User: The target is a tautomerase cis-CaaD-like domain-containing protein from Gammaproteobacteria.

Target: MPTYIVYHAENAFTAAEKKSLAKNIINAHTSVTGAQRLFGQVMFRELKSEDWYLAGEEIDRPFVFLFAYVRAGRDVESKHELIRELNKVLVEAASVVPERAWVSLSEIPAENLMEYGQILPNPGHESEWLAGLPQAIKEAIFANSGEVIN

Starting minibinder: NKIEELEKQLEQNEGDPIKLAEIIGQLMEELQKAKKEKKKKPGAEENAAEIKSIDNEKKSLSKKRLAIYKGATDDQKPIVRDIILLTLFRMSSW

This is the structural model for those sequences.
């Protein structure tokens, strides 16, 4: 967590562009939230023109939709800042006008999330949660953090 | 202020990896609070240079903390690891 899903048209991005966009999405997330990047994932879903409709019509213009799933508990100002930064990142990456880069933000309670086989702690309960983790799980999480530090 | 106090404690605890990791974690959390406060104040655009400076300092501290872990003894490494993980989760969780 966070999880970002980029919906885009066929051939909207090369592999190199996807790598750059994924990095820039996570950079925007860490810059706004202060969260560490080690749990941030970005997925890409290609849509054929026949599978994507707006107002009942096939989309005939460049569009990109980003669905953002984040842990609940942010204040509204931080959420709006994140949405605006993500729109800016998409506009640059997809070469679209801001009106054609849509962002949806969904909040998920930590108790509804499982990562590394563990249900996540609510805010303020991280110490007890960490103390209850198996050492092997702590080592796995830490090994992944050593290459990606915010 | 609290940030200045923590910075002094860093110098005072050279050679104690566990204490250094604790102080760095607290310092990163205080910098995150300071960034949030600066974004809320009138003139947030004029604060952009300060916000960038905070982000750069957090990156530098994160690298320093990892180096402290790598230099710690085998007995200290699990303790330093757990301190680093706690800060990562608190800051990642919101």
């Amino acid at each position: 967590m966070p999880t970002y899903i980029v919906y885009h048209a066929e051939n909207a991005f090369t592999a190199a562009e996807k790598k750059s966009l994924a990095k820039n999405i996570i950079n925007a997330h860490t810059s706004v939230t202060g969260a560490q990047r080690l749990f941030g994932q970005v997925m890409f879903r290609e849509l054929k023109s026949e599978d994507w409709y707006l107002a009942g019509e096939e989309i005939d213009r460049p569009f990109v939709f980003l669905f953002a799933y984040v842990r609940a508990g942010r204040d509204v100002e931080s959420k709006h800042e994140l949405i605006r930064e993500l729109n800016k990142v998409l506009v640059e990456a997809a070469s679209v006008v801001p009106e054609r880069a849509w962002v949806s933000l969904s909040e998920i309670p930590a108790e509804n999330l499982m990562e590394y086989g563990q249900i996540l702690p609510n805010p303020g309960h991280e110490s007890e949660w960490l103390a209850g983790l198996p050492q092997a799980i702590k080592e796995a999480i830490f090994a992944n953090s050593g290459e990606v530090i915010n | 202020n609290k940030i200045e106090e923590l910075e002094k404690q860093l110098e005072q605890n050279e050679g104690d990896p566990i204490k250094l990791a604790e102080i760095i974690g607290q310092l990163m959390e205080e910098l995150q609070k300071a960034k949030k406060e600066k974004k809320k104040k009138p003139g947030a655009e004029e604060n952009a240079a300060e916000i960038k400076s905070i982000d750069n300092e957090k990156k530098s501290l994160s690298k320093k903390r990892l180096a402290i872990y790598k230099g710690a003894t085998d007995d200290q490494k699990p303790i330093v690891r757990d301190i680093i993980l706690l800060t990562l989760f608190r800051m990642s969780s919101w």

Advisor: All structures and binding effects here are computed, and would need experiments to confirm.

User: The first step is S62A, Y69F and D82E. Binder S62 grazes target I149, Y69 rests on F142, and D82 packs and salt-bridges with K138. Is association less stable?

Advisor: Yes, predicted stability falls, so the start remains the template, our best design so far. E82 keeps the bridge but packs on target L130, F69 retains F142, and A62 loses contact. Binder R81 also loses its hydrogen bond to Q135, which may contribute.

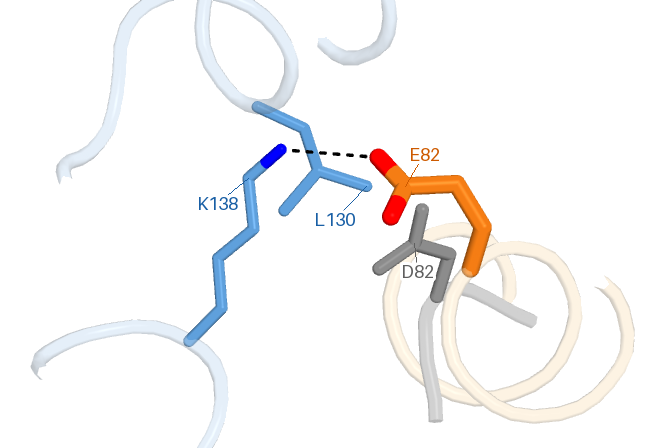
D82E near target L130 and K138, with the old side chain gray, the new orange and target residues blue. In every panel, a dashed line is a polar contact in that particular model; some don't hold up in repeat predictions, and the text doesn't count them.

User: Would R81Q, L85I and R90M bind better or worse? Binder R81 salt-bridges target E139, L85 nestles among L130, K138, I141 and F142, and R90 leans on E126.

Advisor: Worse, as modelled. Q81 gives up the bridge, I85 misses target F142, and M90 only brushes E126. Lost charge pairing and poorer packing are both plausible causes.

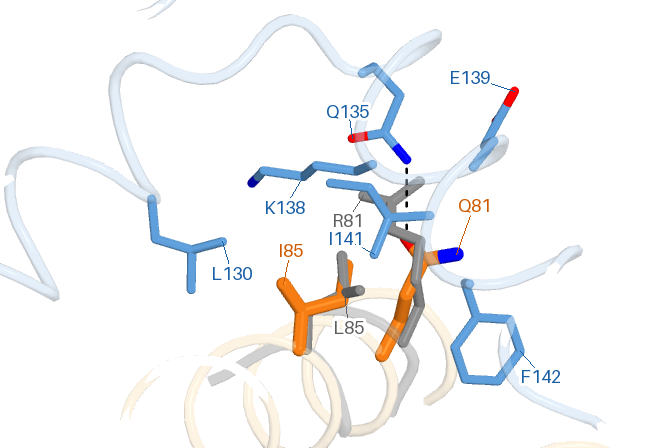
R81Q and L85I with target L130, K138, E139 and F142.

User: Binder I83 has no steady contact, while F89 sits against target F39, E126, W129, L130 and I141. Do I83A and F89Y disrupt association?

Advisor: No, predicted association improves greatly, making this the template. Y89 keeps target F39, W129 and I141, and A83 stays out of contact. A hydroxyl may suit this partly polar pocket, but the contacts don't explain the gain or separate the mutations.

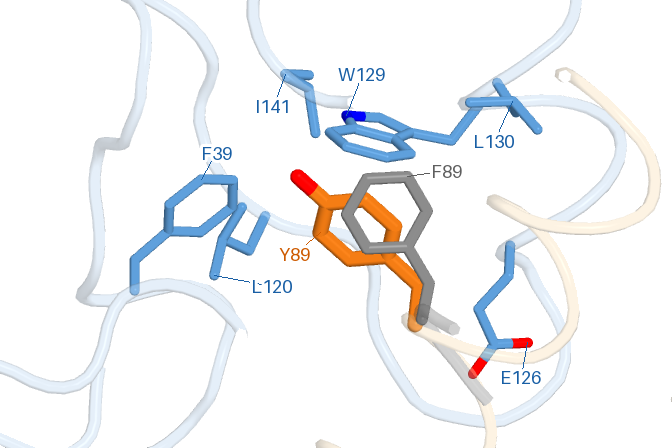
F89Y among target F39, W129 and I141.

User: Are L86K, M91D and W94I a downgrade? Binder L86 packs against target E126 and S127, M91 skims G34 and A35, and W94's backbone hydrogen-bonds to R74.

Advisor: Yes, a large predicted downgrade. The pose shifts, all three positions are left with little or no contact, and binder K36 loses its salt bridge to target D75. Replacing hydrophobic residues with charges may unsettle helix 4.

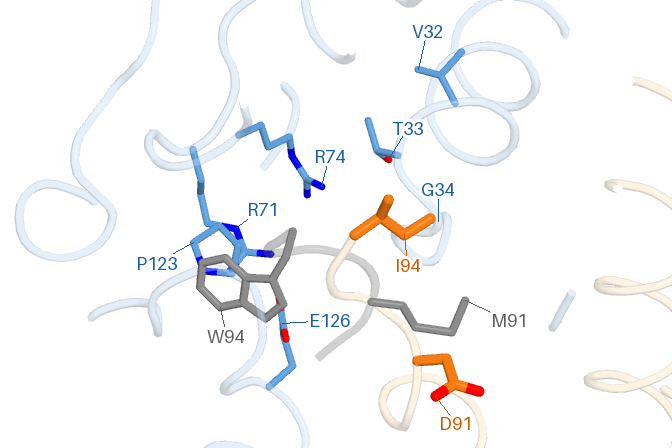
W94I and M91D near target G34, R71 and R74.

User: Would R65S and L86F make binding worse or better? Binder R65 has no steady partner, and L86 lies on target E126 and S127.

Advisor: Worse, by prediction. F86 adds target L130, binder R90 gains a salt bridge to E126, and S65 remains unengaged, so the contacts leave the decline unexplained.

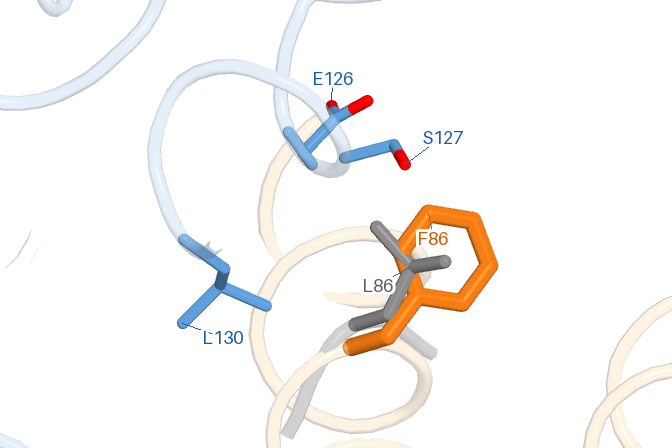
L86F beside target E126, S127 and L130.

User: Binder K39, on helix 2, packs and salt-bridges with target E81. Does K39F make association less stable?

Advisor: Yes, it is computed to be less stable. The ring touches target V32, E77, S78 and E81, but broader packing apparently cannot replace charge pairing on this acidic patch.

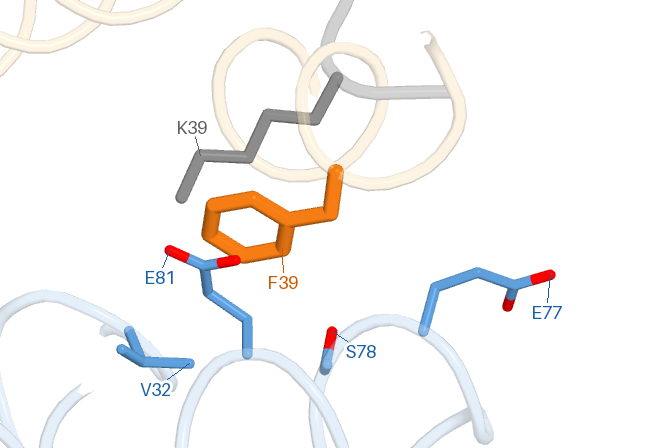
K39F with target V32, E77, S78 and E81.

User: Would Q32N, S92Q and W94Q bind better or worse? Binder Q32 hydrogen-bonds to target T33's backbone, S92 grazes A35, R71 and R74, and W94's backbone bonds to R74.

Advisor: Better in the prediction, and this becomes the template. N32 bonds to target G34's backbone, and Q94 keeps the R74 bond. Q92 bonds to Q36's backbone, packs on L38 and offers its own backbone to R74. Its longer reach may help, though no mutation is isolated.

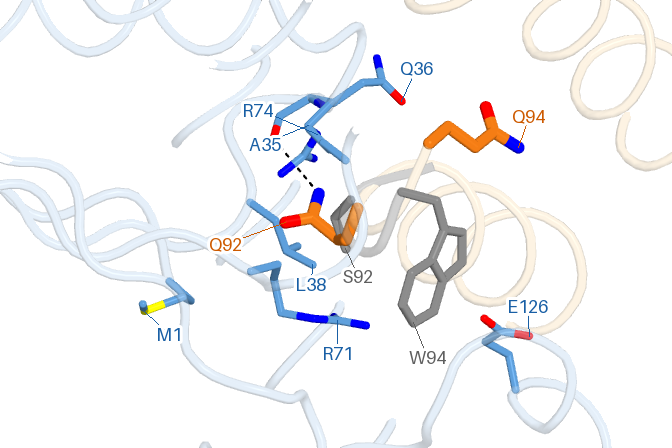
S92Q and W94Q near target Q36, L38 and R74.

User: Binder G43 is in a loop with no steady target contact. Does G43R disrupt association?

Advisor: No, predicted association is essentially unaffected, and the template stays. R43 finds no partner either, probably being too far away.

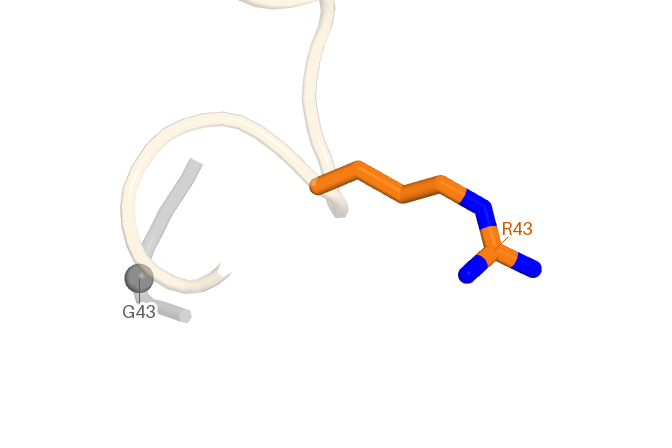
G43R, with the old binder overlaid on the new pose and no target residue close enough to draw.

User: Binder L88 rests against target Q36 and L38. Is L88M a downgrade?

Advisor: No, a predicted upgrade, and the new template. M88 keeps both and reaches target E147, while binder L66 gains F142. The longer, flexible side chain probably fits this surface better.

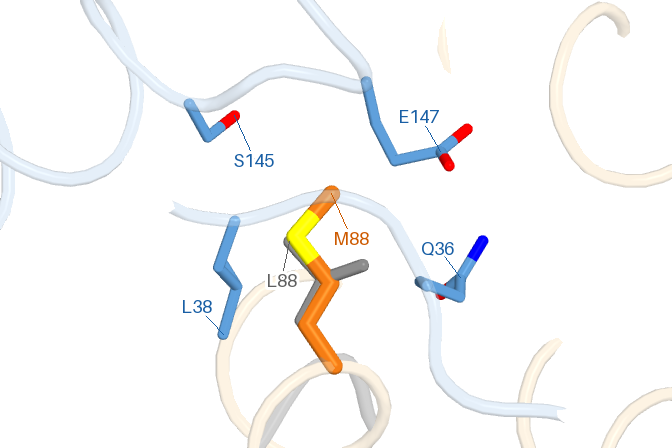
L88M among target Q36, L38 and E147.

User: Would K36R and L86K make binding worse or better? Binder K36 salt-bridges target D75, and L86 covers E126 and S127.

Advisor: Predicted binding is worse. R36 loses the bridge despite keeping its charge, and K86 retains only target S127. Either loss could matter.

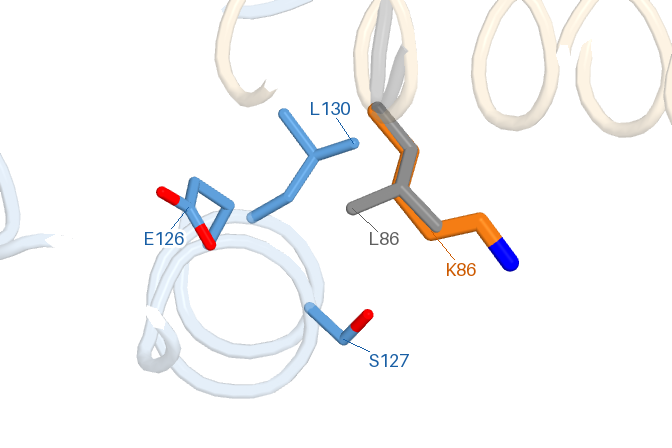
L86K near target E126, S127 and L130.

User: Binder L85 now packs against target L130, K138 and F142. Does L85N make association less stable?

Advisor: Yes, far less in the model, which cannot place the binder reliably. A small polar amide probably suits this largely hydrophobic patch poorly.

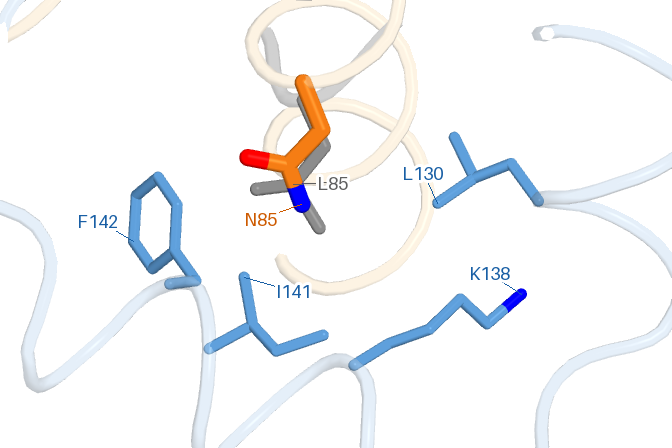
L85N overlaid on the earlier pose, with target L130, K138, I141 and F142.

User: Would M28T, Q92L and S93T bind better or worse? Binder M28 packs on target Q36, Q92 bonds to Q36's backbone and touches L38, and S93 meets P123.

Advisor: Much worse, as computed. T93 gains a hydrogen bond to target E126, but T28 hardly reaches Q36 and L92 packs on R71 instead of L38. Binder positions 62, 65 and 92 all lose hydrogen bonds to Q36, a likely cost.

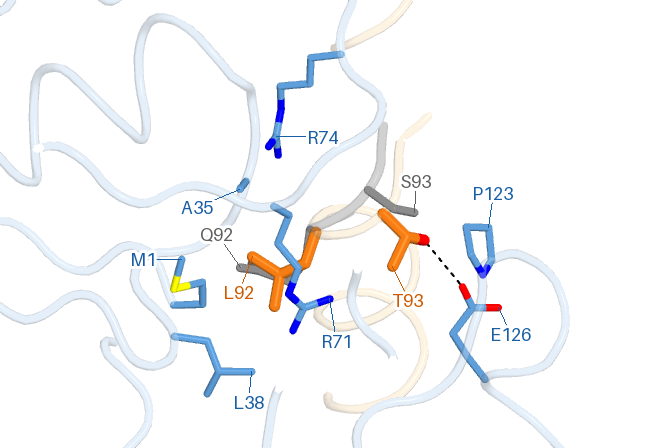
Q92L and S93T near target L38, R71, P123 and E126.

User: Binder Y89 now lies among target L38, E126, W129 and I141. Does Y89R disrupt association?

Advisor: Yes, predicted association suffers. R89 salt-bridges target E115 but leaves L38 and I141 and approaches the positive R71. The pocket seems to prefer a neutral aromatic ring.

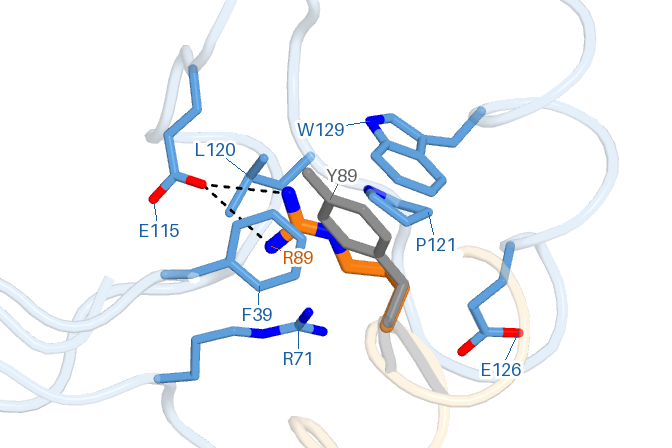
Y89R with target R71, E115 and W129.

User: Are K39R and L85A a downgrade? Binder K39 bonds to target V32's backbone and salt-bridges E81, while L85 contacts L130, K138 and F142.

Advisor: Yes, a steep predicted downgrade. R39 keeps the bridge and bonds to target S31, but A85 retains only L130. Given L85N, lost packing at 85 is the likelier cause.

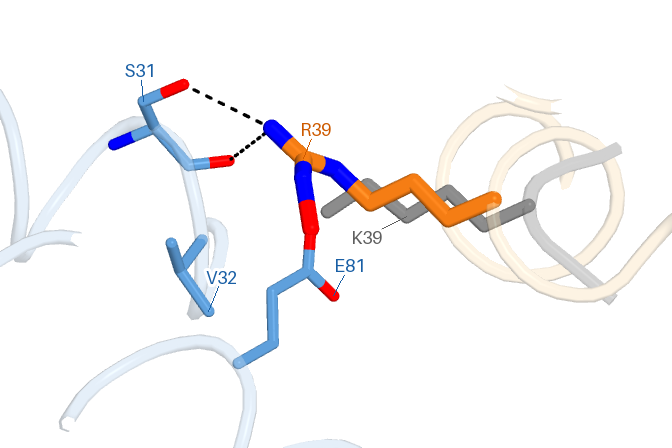
K39R beside target S31, V32 and E81.

User: Would L66Y, R90N and Q94S make binding worse or better? Binder L66 packs against target F142 and V148, R90 against E126, and Q94's backbone bonds to R74.

Advisor: Far worse, by prediction. S94 keeps its bond, but Y66 loses target F142, N90 scarcely reaches E126, and binder S62 and M88 lose E147. Tyrosine may be too bulky here, though the blame could be shared.

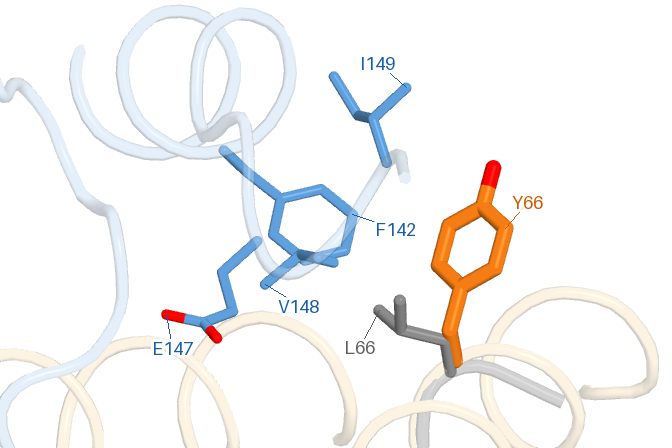
L66Y near target F142, E147 and V148.

User: Binder K35 hydrogen-bonds to target S31's backbone. Does K35V make association less stable?

Advisor: No, computed stability is about the same, and the template stays. V35 makes no steady contact, suggesting that bond is dispensable.

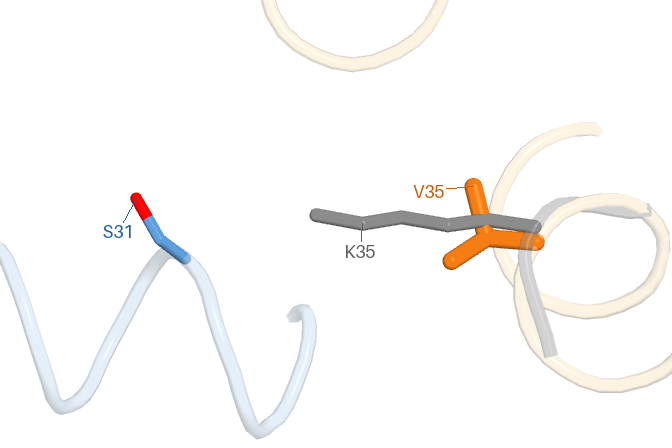
K35V beside target S31.

User: Which design is best overall, and what does this target want?

Advisor: The best carries Q32N, I83A, L88M, F89Y, S92Q and W94Q. It has a confidently modelled interface and is predicted to bind far better than the start.

Final sequence: NKIEELEKQLEQNEGDPIKLAEIIGQLMEELNKAKKEKKKKPGAEENAAEIKSIDNEKKSLSKKRLAIYKGATDDQKPIVRDAILLTMYRMQSQ

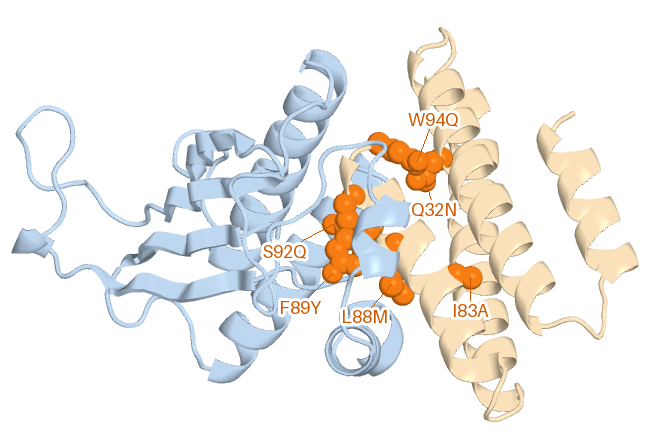
The final complex, target pale blue and binder pale orange, with side chains changed from the start as orange spheres.

The predictions favor an interface centered on binder helix 4: leucine at 85 against target L130, K138 and F142, methionine at 88 reaching E147, and an aromatic ring at 89 against W129 and I141. Less certainly, since they changed only alongside other mutations, they favor binder leucines at 66 and 86, and glutamine at 92 bonding to target Q36's backbone.

Around this core, they favor complementary charges: binder K39 with target E81, and possibly K36 with D75, R81 with E139 and D82 with K138. Binder positions 35 and 43 appear tolerant. The predictions argue against small or polar residues at 85, arginine at 89, and trading the salt bridge at 39 for hydrophobic bulk.